The target is a bacterial glyoxalase/bleomycin resistance/dioxygenase family protein.

Target sequence: MIDVERVDYIRVPVKDIEEAKRFYGELLGLPLNPNSPDEDWVEYEAGNVTLAVMTPHTHDYEFTPLPPGTLALRVADVAEAKAKLEAAGVQVNDMWDSGLCRGAGTRDPSGNPILLHRRYAPYPDGSKP

Starting nanobody, numbered sequentially along the chain: QVQLQESGGGLVQAGGSLRLSCAASGRTDSLGRQGWFRQAPGTEREFVAAIKWSTGSTYYADSVKGRFTISIDKAKNTVYLQMNSLKPEDTAVYYCAALKWEDDDYYHQYWGQGTQVTVSS

All structures and binding outcomes here come from computation, and none has been measured.

The W101Y variant's predicted binding parallels that of the starting design, which remains the incumbent. In the binder's CDR3, W101 rests against target P68, whereas the smaller tyrosine only grazes it. Elsewhere, binder D105 gains a hydrogen bond to target N93, and binder Y106 reaches target G69 and L115, which may offset the weaker contact.

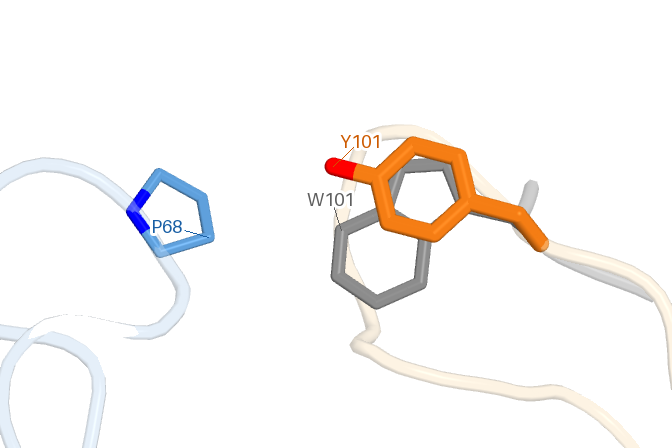
W101Y beside target P68, with the old side chain in gray, the new one in orange and target residues in blue. Only one of the repeated predictions is pictured each time, with dashes for its possible hydrogen bonds; the description keeps to bonds found in a majority of the models.

With Y106Q in place, the target is predicted to be engaged better than by the incumbent, and the substitution is carried forward. Like the tyrosine, this CDR3 glutamine lies against target G105 and hydrogen-bonds to the backbone of target T106. The difference appears nearby, where binder D104 gains a hydrogen bond to target N93 and a backbone hydrogen bond to target R107. The slimmer side chain may let the loop settle closer.

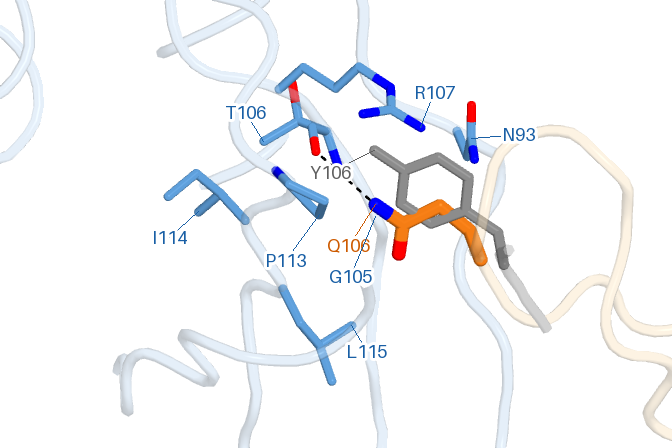
Y106Q with target N93, G105, T106, R107 and P113.

The D104E form of the binder is expected to grip the target less tightly than the incumbent. Glutamate keeps the charge but loses the bonds to target N93 and R107. Binder W101 also leaves target P68, and binder Q106 trades its contacts with target G105 and T106 for a hydrogen bond to N93. One extra methylene seems enough to unsettle much of CDR3.

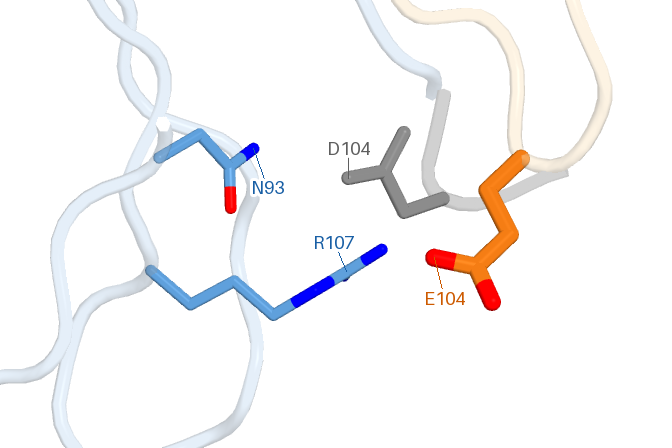
D104E with target N93 and R107.

As a result of Y107L, predicted affinity is neither gained nor lost, so the incumbent stays. Tyrosine and leucine at this CDR3 position both lean on target W96. The indole there apparently accepts a hydrophobic neighbor without requiring a ring or a hydroxyl.

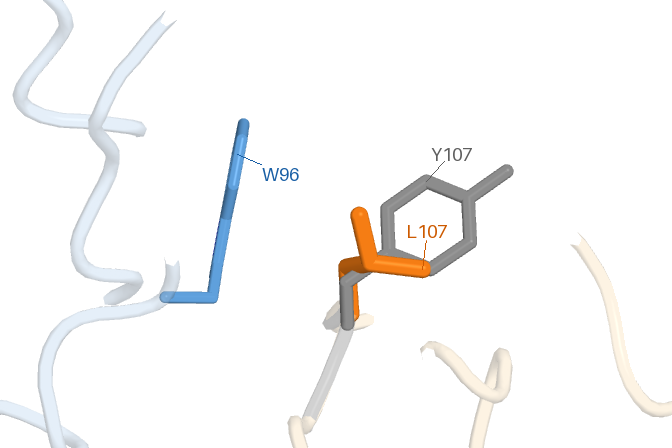
Y107L against target W96.

The Q109F variant's modelled binding falls far below the incumbent's. Binder Q109, in CDR3, sits against target W96 and D97 and hydrogen-bonds to the D97 backbone. Phenylalanine is bulkier and has no polar group to offer that backbone. The variant cannot be placed reliably on the target, so its own contacts are unknown.

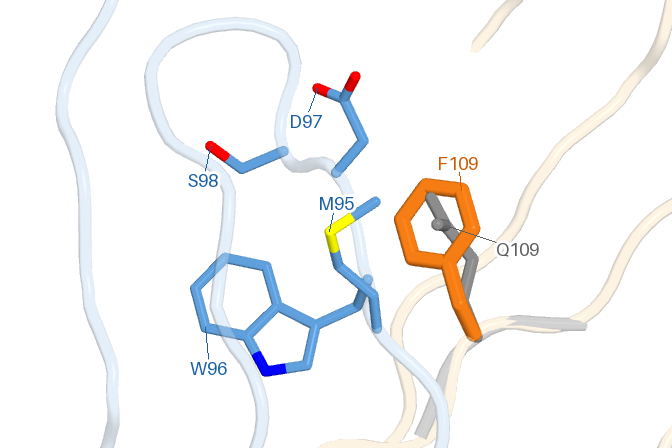
Q109F laid onto the earlier design's pose, with target M95, W96, D97 and S98.

With L99Y in place, the target is engaged worse than by the incumbent in the prediction. The CDR3 leucine nestles against target W96 and S98. A longer, rigid tyrosine may not fit that space, although the variant's placement is too uncertain to show a clash.

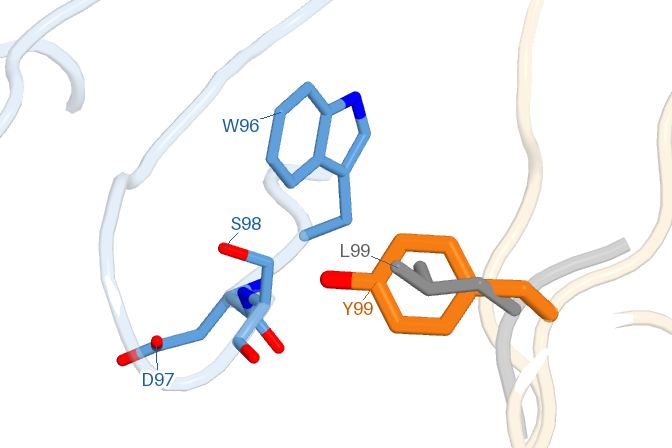
L99Y near target W96, D97 and S98.

The D105G form of the binder is predicted to grip the target about as tightly as the incumbent, and is not kept. In the incumbent, this CDR3 aspartate contacts target P68 and forms a salt bridge with target R107, while glycine merely brushes target P68 and G69. The salt bridge seems to contribute little, as is common when water competes for charged groups.

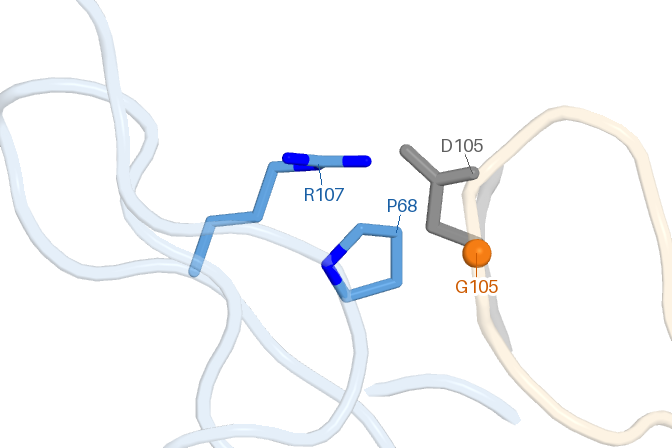
D105G with target P68 and R107.

As a result of Q106F, predicted affinity is gained, and this variant becomes the incumbent. Phenylalanine gives up the hydrogen bond to the target T106 backbone but spreads across target G105, T106, R107 and P113. Glycine leaves a strand's surface open, and a flat, nonpolar ring is well suited to covering it. The starting tyrosine did not cover this wider patch, perhaps because its hydroxyl held the ring differently.

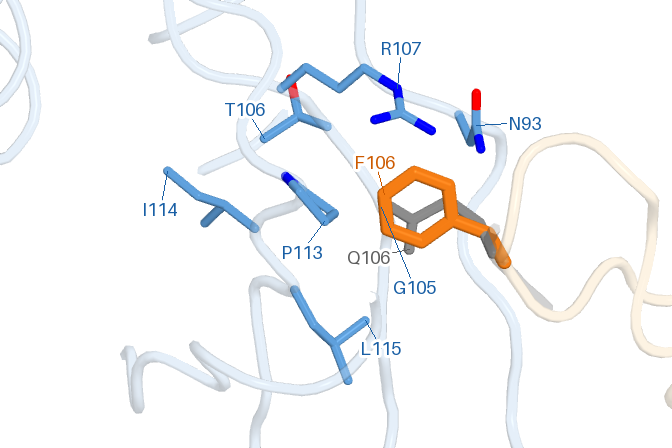
Q106F with target G105, T106, R107 and P113.

The F106M variant's computed binding underperforms the incumbent's. Methionine touches the same target residues, G105, T106, R107 and P113, so the contacts alone do not explain the drop. A flexible chain may cover the patch less snugly than a rigid ring.

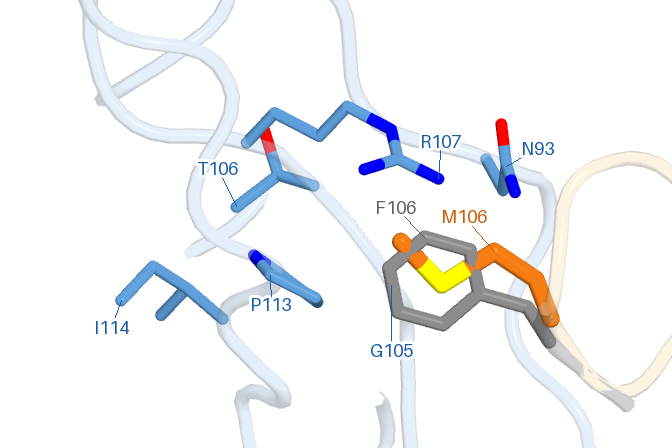
F106M with target G105, T106, R107 and P113.

With F106S in place, the modelled target is engaged far worse than by the incumbent. Serine leaves the patch that phenylalanine covered and makes only glancing contact with target N93. Binder D104 also loses its bonds to target N93 and R107, suggesting that the side chain at binder position 106 helps hold the neighboring loop in place.

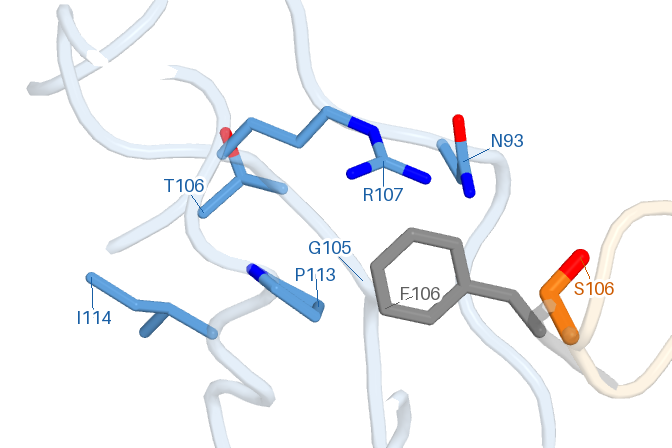
F106S with target N93, G105, T106, R107 and P113.

The Q109N form of the binder is expected to grip the target about as tightly, leaving the incumbent unchanged. Asparagine preserves both the contact with target W96 and the hydrogen bond to the target D97 backbone. A shorter amide appears to do the same job.

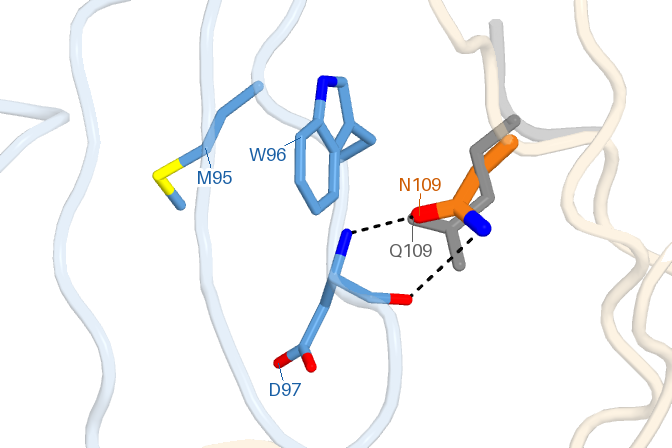
Q109N with target M95, W96 and D97.

As a result of Q109H, much predicted affinity is lost. Histidine keeps the contact with target W96 and the bond to the target D97 backbone, and also presses against D97, so the contacts give no clear reason. Taken with the phenylalanine and asparagine variants, the result suggests that this site suits an amide and accommodates rings poorly.

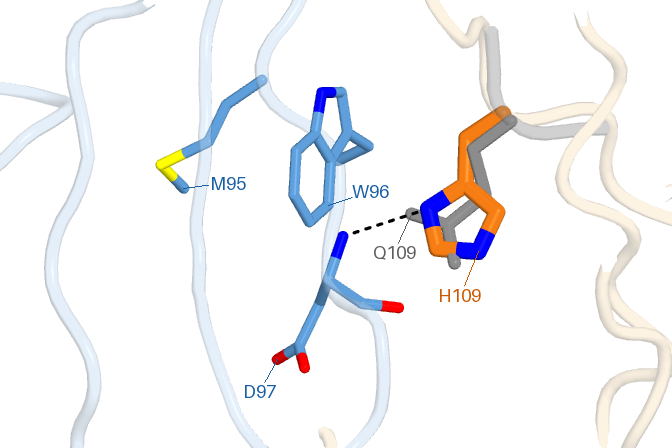
Q109H with target M95, W96 and D97.

The D104Y variant's predicted binding trails the incumbent's by a wide margin. Tyrosine lies against target P68 instead of making the aspartate's bonds to target N93 and R107, and binder F106 loses touch with R107. The new nonpolar contact seems a poor exchange for a polar anchor.

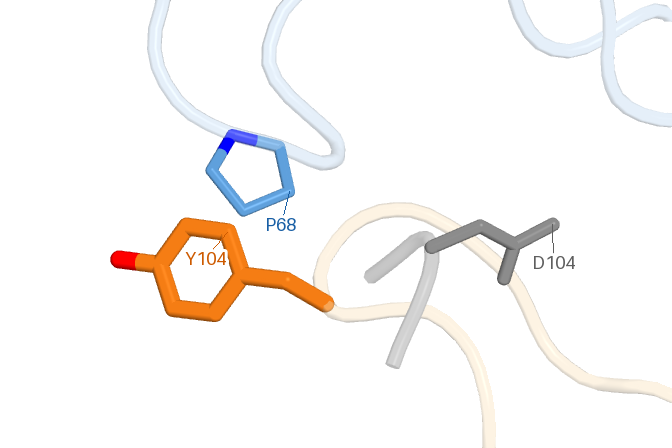
D104Y beside target P68, with the old binder laid onto the new pose.

With R33S in place, the target is predicted to be engaged better than by the incumbent, and the substitution is retained. The CDR1 arginine only skims target S98 and L100, and serine makes no lasting contact at all. However, binder Y59 in CDR2 gains a hydrogen bond to the target S98 backbone. Removing a long, charged side chain may give this target loop room to approach.

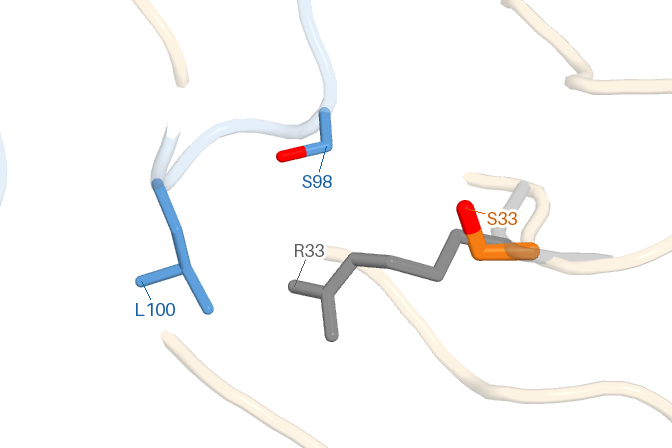
R33S near target S98 and L100.

The D104E form of the binder, now carrying S33 and F106, is expected to grip the target far less tightly than the incumbent. Glutamate again fails to reproduce the bonds to target N93 and R107, and just grazes target P68 and R107. Binder F106 loses its R107 contact too. In both backgrounds, the right charge appears insufficient without the right length.

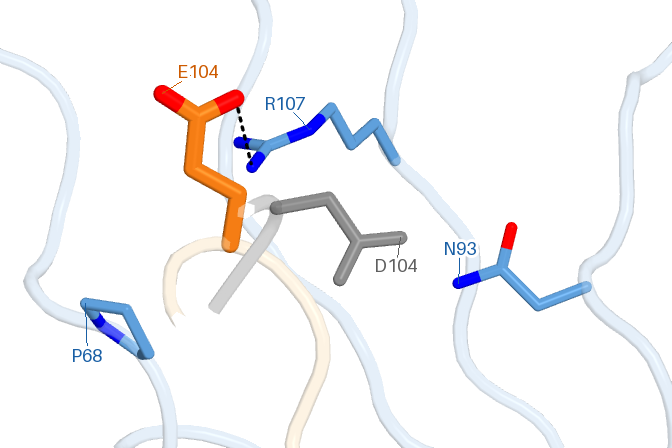
D104E with target P68, N93 and R107.

As a result of F106W, affinity is lost in the prediction. Tryptophan covers the same patch as phenylalanine and extends to target I114, but binder D104 loses its bonds to target N93 and R107. The larger ring may win its extra surface by displacing that neighbor.

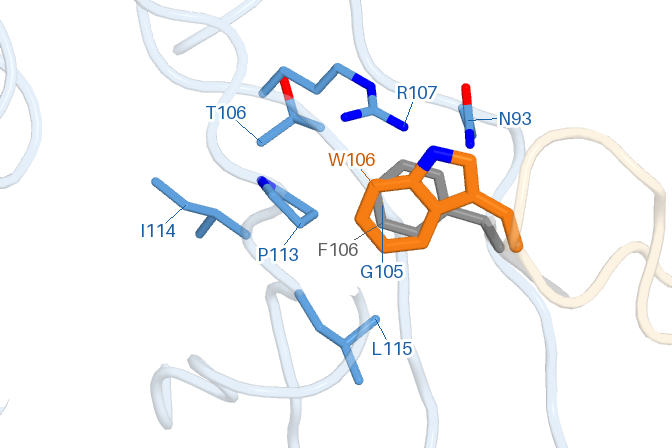
F106W with target N93, G105, T106, R107, P113 and I114.

The D104G variant's modelled binding greatly underperforms the incumbent's. Glycine makes only faint contact with target P68, and the bonds to target N93 and R107 vanish. Binder F106 loses target R107 and picks up I114. Glycine still has a backbone, so the loss of the backbone bond suggests that the aspartate side chain helps set the loop's shape.

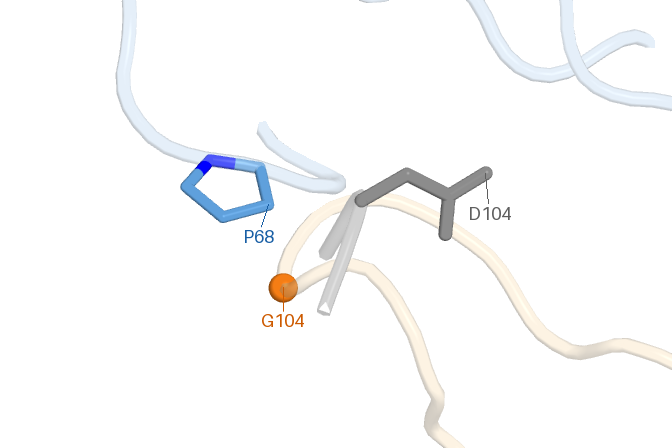
D104G beside target P68, with the old binder laid onto the new pose.

With H108N in place, the target is predicted to be engaged far worse than by the incumbent. This CDR3 histidine makes only slight contact with target N93, and asparagine has no stable contact. So small a change at the interface does not explain the result; histidine may support the loop from within.

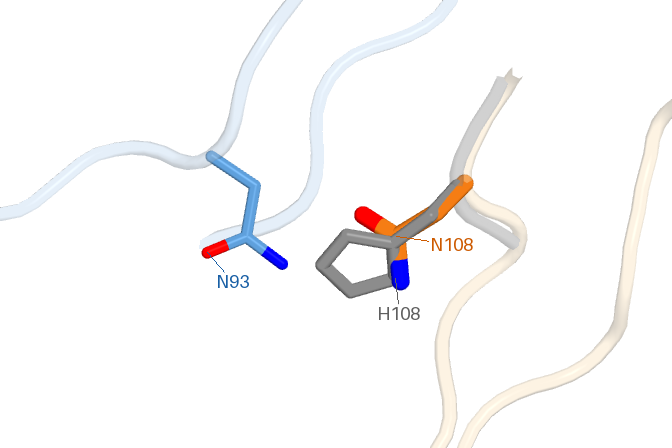
H108N near target N93.

The best design overall carries R33S and Y106F, the latter reached by way of glutamine. Its predicted binding is far better than the starting design's, and its modelled interface is moderately confident.

Final sequence: QVQLQESGGGLVQAGGSLRLSCAASGRTDSLGSQGWFRQAPGTEREFVAAIKWSTGSTYYADSVKGRFTISIDKAKNTVYLQMNSLKPEDTAVYYCAALKWEDDDFYHQYWGQGTQVTVSS

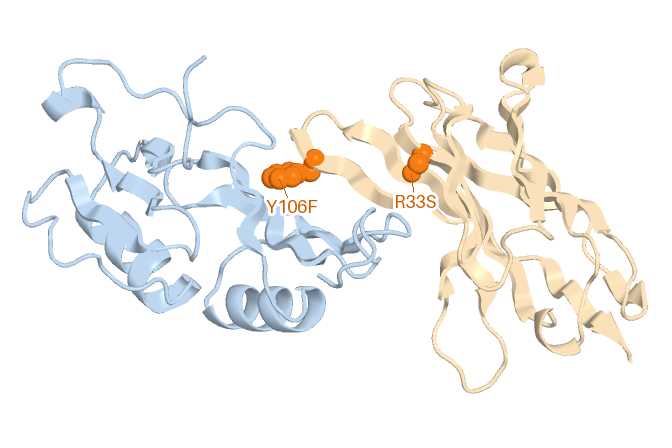
The whole final complex, with the target in pale blue, the binder in pale orange and the side chains that differ from the start as orange spheres.

The predictions favor a binder whose CDR3 combines a flat nonpolar contact with precisely placed polar groups. At binder position 106, phenylalanine best covers target G105, T106, R107 and P113, while serine, methionine and tryptophan all fall short. Binder position 104 favors aspartate, bonded to target N93 and R107, over anything longer, bulkier or smaller that was tried.

Around target W96, the predictions favor leucine over tyrosine at binder position 99, accept either at 107, and prefer glutamine or asparagine to a ring at 109, which bonds to the target D97 backbone. The target loop from D97 to L100 also meets the binder's framework F37 and F47 and its CDR2 Y59, none of which was varied, and serine is preferred to arginine nearby at binder position 33. Binder positions 101 and 105, facing target P68, each tolerate the one substitution tried. Binder H108 is best left alone despite its slight contact, as is the spacing that lets binder D104 and F106 engage the target together.